Designing an antibody Fv against a bacterial DUF3224 domain-containing protein

Target sequence: MNAKGTFTIEFRPEPPLDQADGITLARMSGDKRFSGPLEAESAVHMLSARASEHDSAAYVAIERVVGTLGGKRGSFVLVHRGVSDRGQLALTVAVVPDSGTGALRGLSGEMAIAIEDGAHHYDFEYSLPS

Starting heavy chain (HC) and light chain (LC), each numbered sequentially: VH: EVQLVESGGGLVQPGGSLRLSCAASGFTVSFFVMHWVRQAPGKGLEWVGWILLSRGETDYADSVKGRFTISADTSKNTAYLQMNSLRAEDTAVYYCARLEITGGYWGQGTLVTVSS VL: DIQMTQSPSSLSASVGDRVTITCRASQDVMDILAWYQQKPGKAPKLLIYSASYLQSGVPSRFSGSGSGTDFTLTISSLQPEDFATYYCQQNLYMNKTFGQGTKVEIK

Backbone model:
């Protein structure tokens, strides 16, 4: 099954965790709103590292998504792992096993994220048990 | 289409108060961070504060803390900037805005002049 | 607070010139930086978001680059309607900061 739509994200001010020798480690807290077949909100908890000299970076994030997916109400958790090697991005975003609740119990899936036409887009490929 | 329309600007004495309104259309104001930004005559843009009503949160620039309050009314889809204890340096065009990572939407601005 | 410093403060150029404006952040802001154009008496207009993405309806002669702390706005062939003041803005955190502005004048 597939869901495609957009989301917004806003980050709160937080001091960096560590900043030395051109390397910045940060914790970031964000709020997301998803629109489309996924109509939901999430709180995002992110840890990141940037090496500014060559524009390399990594992040991990966990977020609880609460709302409806294809008309089914519940919640689930996404886990992110992103690495940029001098601008070459490798990103995975996946449902944490057994994190689905309500009508989303048993949800599994992976999400692709892109920026197009002034918006963050999601492309969520998912399965629910029969 | 996203639209923001400010109103309520005018002439006010130092020490006075004024409330600005930001009427929003094309989105629900309580679901987004609403910002106020000002620009004194001949000067650059200065962020004033934000509200995220769904979380009951606000924050302000140091230059206005304790004097300005941002609020919103979901039934009117409108954000407000209450300005108290106004000073001459508060003279500016005041904009409301959405300043998201992938987009920026601004109203036309409303002029506040603080002068004796 | 994150300080945003633009260079130059002002410049004069001829129609058809390539114009470059730089912006430096006091801290790493990733690629989450916006560029605005403002004409006298008007609200700021978004040109570029996330350092390099062109806003819909903005002419392709505008481009942006950079990440971390150093960013550049380029106008590849200056037109008469590009007379304006340009602002960079860090957009990573909700407490926004703007550069002081760069005034572009046509010779």
């Amino acid at each position: 099954m597939n869901a495609k739509g957009t989301f917004t994200i806003e980050f709160r001010p937080e001091p960096p965790l560590d900043q030395a020798d051109g390397i910045t480690l940060a914790r970031m807290s964000g709020d997301k709103r998803f629109s489309g077949p996924l109509e939901a909100e999430s709180a995002v908890h992110m840890l990141s590292a940037r090496a500014s000299e060559h524009d390399s970076a990594a992040y991990v994030a966990i977020e609880r998504v609460v709302g409806t997916l294809g008309g089914k109400r519940g919640s689930f958790v996404l886990v992110h792992r992103g690495v940029s090697d001098r601008g070459q991005l490798a990103l995975t975003v996946a449902v944490v096993p057994d994190s689905g609740t309500g009508a989303l119990r048993g949800l599994s899936g992976e999400m692709a994220i892109a920026i197009e036409d002034g918006a963050h887009h999601y492309d969520f490929e998912y399965s629910l048990p029969s | 289409e996203v639209q923001l329309v400010e109103s309520g600007g005018g002439l006010v004495q130092p020490g006075g108060s004024l409330r600005l309104s930001c009427a929003a259309s094309g989105f629900t104001v309580s679901f987004f961070v609403m910002h106020w930004v000002r620009q004194a005559p001949g000067k650059g843009l200065e962020w004033v504060g934000w509200i995220l009503l769904s979380r009951g949160e606000t924050d302000y620039a140091d230059s206005v803390k304790g004097r300005f309050t941002i609020s919103a009314d979901t039934s009117k889809n409108t954000a407000y900037l209450q300005m108290n204890s106004l000073r001459a340096e508060d003279t500016a065009v005041y904009y409301c805005a959405r300043l998201e990572i992938t987009g920026g939407y601004w109203g036309q601005g409303t002029l506040v002049t603080v002068s004796s | 607070d994150i300080q945003m410093t633009q260079s130059p403060s002002s410049l004069s150029a001829s129609v058809g010139d390539r114009v470059t404006i730089t912006c430096r952040a006091s801290q790493d802001v990733m690629d989450i930086l916006a560029w605005y154009q403002q004409k006298p008496g008007k609200a700021p207009k978004l040109l570029i978001y996330s350092a390099s993405y062109l806003q819909s309806g903005v002419p392709s002669r505008f481009s942006g680059s950079g990440s971390g702390t150093d960013f550049t706005l380029t106008i590849s062939s200056l037109q008469p309607e590009d007379f304006a003041t340009y602002y960079c803005q860090q957009n990573l955190y909700m407490n926004k900061t703007f550069g002081q502005g760069t005034k572009v004048e046509i010779k």

All structures and outcomes here are computed rather than measured, and real binding may differ.

1. The first mutant combines HC L52G with LC Y49R. HC L52 grazes target R12 and D31, and LC Y49, in the framework, grazes target D117 and G118. Predicted binding drops sharply, and the starting design remains the running best. The model finds no reliable placement for the mutant, so even lightly touching side chains may matter.

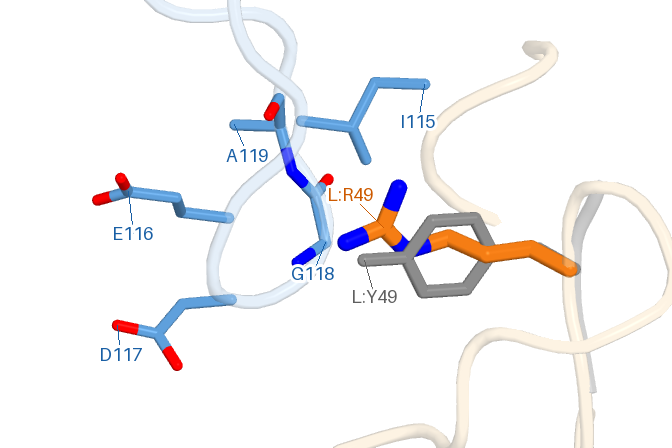
LC Y49R beside target D117 and G118, with the old side chain gray, the new one orange and target residues blue. Here and below, any dashes link polar atoms that lie close in one sampled model; the text goes by what most predictions agree on, which may be fewer bonds.

2. In HC F31N/I101S, F31 of CDR-H1 starts against target R33, and I101 of CDR-H3 against target F11 and H120. The pair is expected to lower affinity. HC N31 still meets target R33, adding a backbone hydrogen bond, and LC Y49 bonds to the target D117 backbone. HC S101, however, only brushes target I9 and H120, and the lost packing probably outweighs the new bonds.

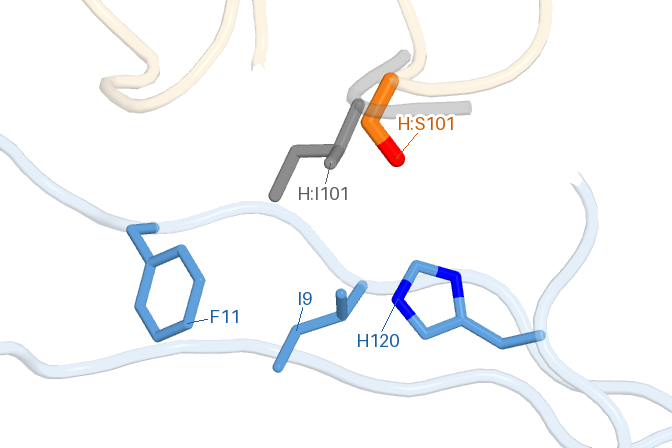
HC I101S with target I9, F11 and H120.

3. Next comes HC T102L with LC Y53W. HC T102 rests on target G118 and hydrogen-bonds to its backbone, while LC Y53 has no consistent contact. The predicted effect on binding is a large reduction, with no dependable pose. Leucine lacks threonine's hydroxyl and tryptophan adds bulk, and either could be responsible.

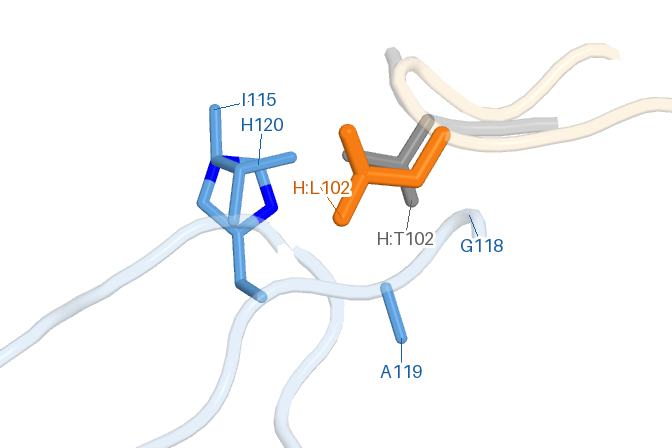
HC T102L near target I115, G118 and H120.

4. HC L52F with LC K96R changes CDR-H2 and CDR-L3, where the old residues just reach target R12 and D31, and target E10, respectively. Modelled binding rises greatly, and this mutant becomes the running best. HC F52 packs against target D31, and LC R96 forms a salt bridge with target E10. Larger side chains plausibly close gaps at both sites. LC I32 and L92 gain packing on target F11 and P13, respectively, while LC packing on target R50 and M28 recedes.

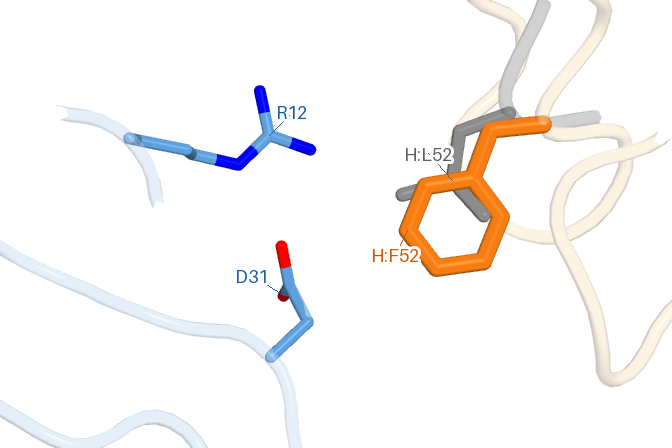
HC L52F with target R12 and D31.

5. HC T102Q with LC Y49N replaces residues that both hydrogen-bond to the backbone of target G118 and pack around it. The pair is expected to leave affinity about the same and is not kept. HC Q102 lies against target A119, LC N49 bonds to the target D117 backbone, and LC Y53 settles on that residue. This target loop seems to accept alternative polar partners.

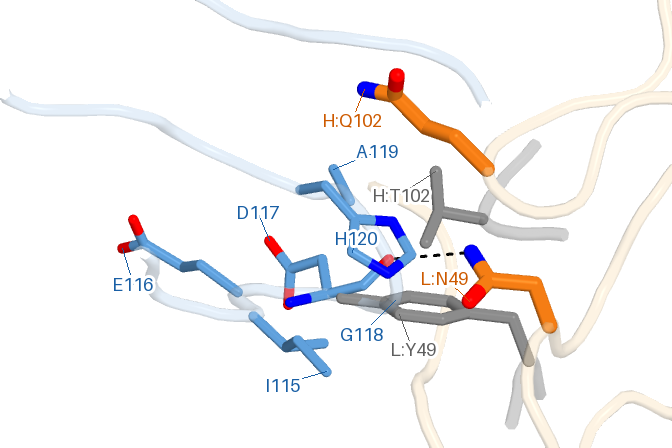
HC T102Q and LC Y49N along target I115 to H120.

6. In HC F32I/E57D, the original phenylalanine lies against target T8, and the glutamate forms a salt bridge with target R12. Judged against the running best, the computed effect is a large reduction in binding, and the pose becomes uncertain. Aspartate keeps the charge but may fall short of the arginine, and isoleucine may not replace the ring's packing.

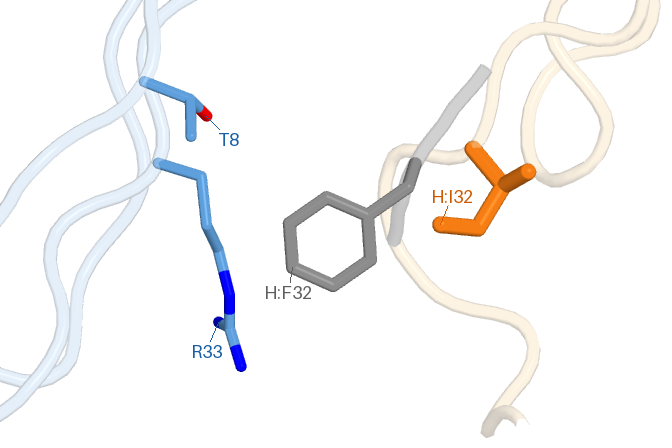
HC F32I with target T8 and R33.

7. HC F31S/F52N exchanges the rings lying on target R33 and D31 for small polar groups. Binding drops steeply in the model, which cannot place the mutant reliably. Broad contact with these charged side chains may be worth more than the chance of hydrogen bonds.

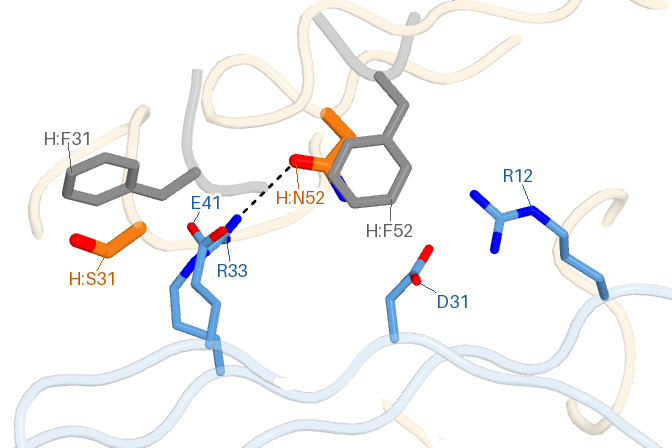
HC F31S/F52N with target R12, D31, R33 and E41.

8. HC F52D with LC L92Y alters the ring on target D31 and the leucine on target F11 and P13. The pair is expected to lower affinity greatly, and no trustworthy pose emerges. An aspartate could repel target D31, and tyrosine could crowd the hydrophobic patch.

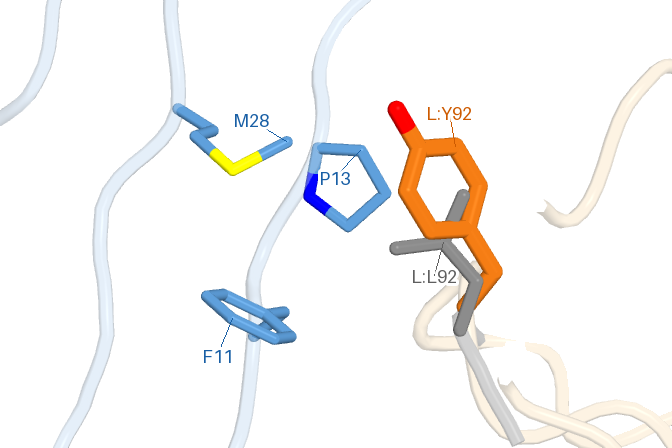
LC L92Y with target F11, P13 and M28.

9. This mutant joins HC T102I to LC L92A/Y93V. HC T102 binds at target G118 and A119, while the LC pair covers target F11 and P13. The predicted effect is a large reduction in binding, without a settled pose. Losing the hydroxyl and shrinking the hydrophobic cover are both plausible causes.

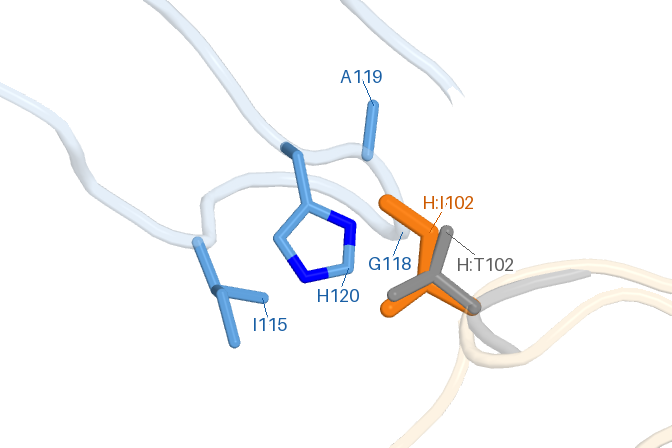
HC T102I near target G118, A119 and H120.

10. HC E100Q with LC M30W changes residues that skim target T8 and E10, and target M28 and R50, respectively. Modelled binding falls sharply. Yet HC Q100 packs against target T8, and LC W30 against target M28 and S48. These added contacts do not explain the loss.

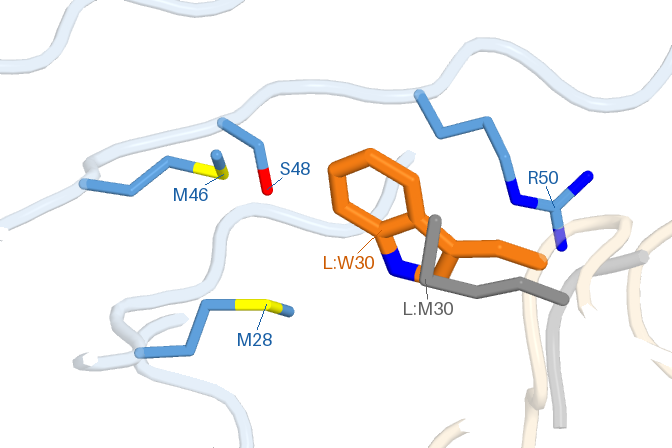
LC M30W with target M28, S48 and R50.

11. In HC R55Y/I101L, R55 starts with a salt bridge to target D31, though close to the like-charged target R12, and I101 sits on target F11. The pair is expected to lower affinity greatly, and no clear pose results. Tyrosine cannot keep the salt bridge, and leucine's different branching may fit poorly.

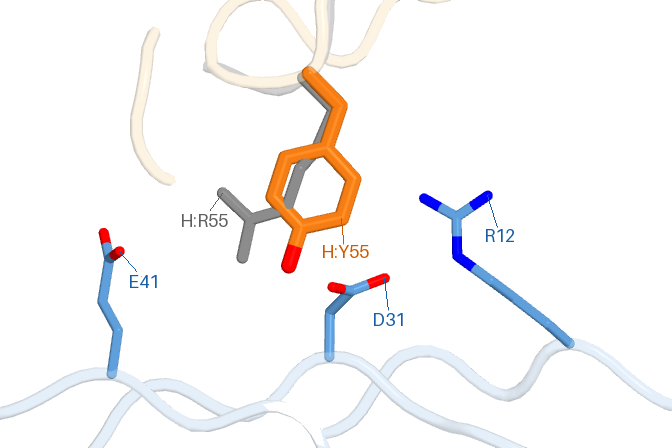
HC R55Y near target R12, D31 and E41.

12. Next is HC S54R/E100D with LC M94L. HC S54 makes no lasting contact, HC E100 skims target T8 and E10, and LC M94 skims target E10 to R12. The predicted effect on binding is an improvement, giving a new running best. HC R54 forms salt bridges with target D31 and E41 and hydrogen bonds to the backbone of target K32 and S42. LC L94 packs against target E10, while HC D100 sits near that like charge. Arginine suits this acidic patch, though its contribution is not isolated.

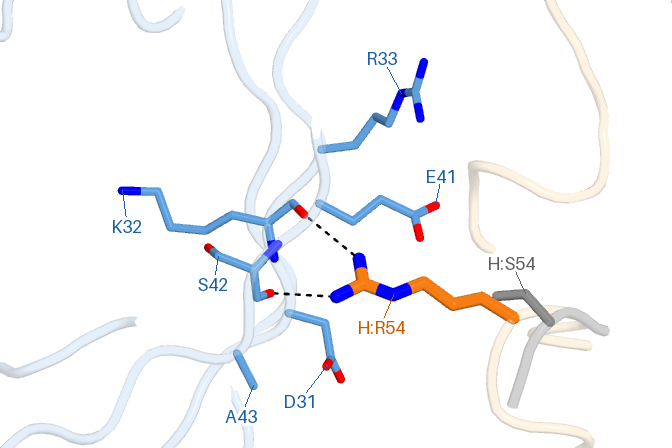
HC S54R with target D31, K32, E41 and S42.

13. HC V33N with LC Y53M replaces a valine resting on target E10 and a tyrosine now resting on target I115. Binding drops, according to the model. HC N33 keeps its packing and adds a hydrogen bond to target E10, but LC M53 loses steady contact. The bond may not repay the cost of burying a polar group or losing the ring.

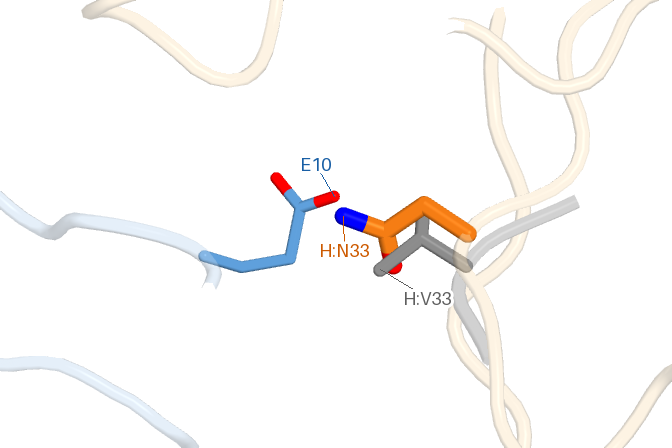
HC V33N with target E10.

14. HC F31T/R55Y revisits the ring on target R33 and the arginine paired with target D31. The pair is expected to lower affinity. HC T31 and Y55 pack against those same partners, but the salt bridge is gone, and HC R54 also loses its hold on target D31 and K32. The neighboring arginines may work best together.

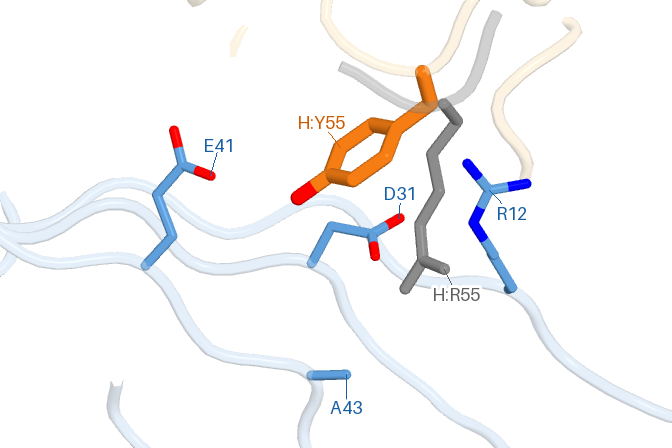
HC R55Y with target R12, D31 and E41.

15. In HC I101D/G103D, I101 lies against target I9 and F11, and G103 grazes target G118. The computed effect on binding is an improvement, and both replacements are kept. HC D101 packs against target F11 and H120 and hydrogen-bonds to the histidine, which HC T102 now also touches. HC D103 still only grazes target G118. Aspartate at 101 may combine packing with a polar bond in a way serine did not, although the two replacements are never separated.

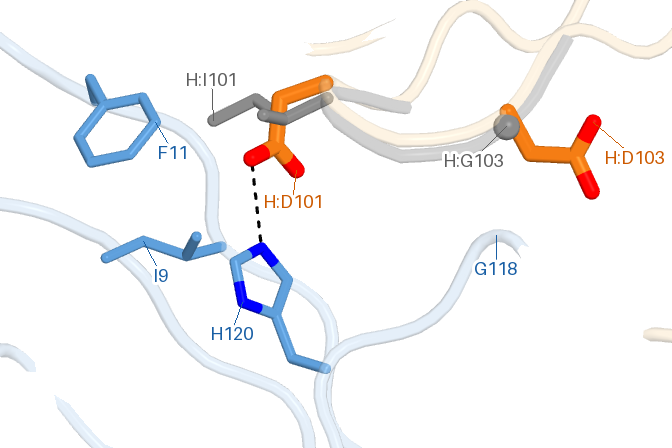
HC I101D/G103D with target I9, F11, G118 and H120.

Mutant 15 is the best overall, with a confidently modelled interface and far better predicted binding than the start. It carries HC L52F/S54R/E100D/I101D/G103D and LC M94L/K96R.

Final sequences: VH: EVQLVESGGGLVQPGGSLRLSCAASGFTVSFFVMHWVRQAPGKGLEWVGWIFLRRGETDYADSVKGRFTISADTSKNTAYLQMNSLRAEDTAVYYCARLDDTDGYWGQGTLVTVSS VL: DIQMTQSPSSLSASVGDRVTITCRASQDVMDILAWYQQKPGKAPKLLIYSASYLQSGVPSRFSGSGSGTDFTLTISSLQPEDFATYYCQQNLYLNRTFGQGTKVEIK

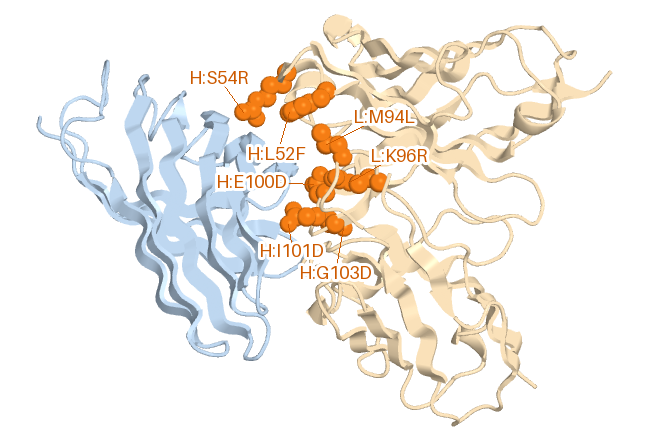
The final complex, with the target pale blue, the binder pale orange and side chains that differ from the start as orange spheres.

The predictions favor matching the charges on the target's strands: arginines at HC 54 and 55 for target D31 and E41, arginine at LC 96 for target E10, and glutamate at HC 57 for target R12. They favor rings at HC 31, 32 and 52, against target R33, T8 and D31, and hydrophobic cover from LC I32, L92 and Y93 over target F11 and P13. Near target G118 and H120 they favor hydrogen-bonding side chains, such as HC D101, HC T102 and LC Y49.

Since every mutant combines replacements, the cautions are inferences. The predictions argue against shrinking those HC rings, putting an acid at HC 52, giving up the arginine at HC 55, placing a purely hydrophobic residue at HC 102, or resizing LC L92.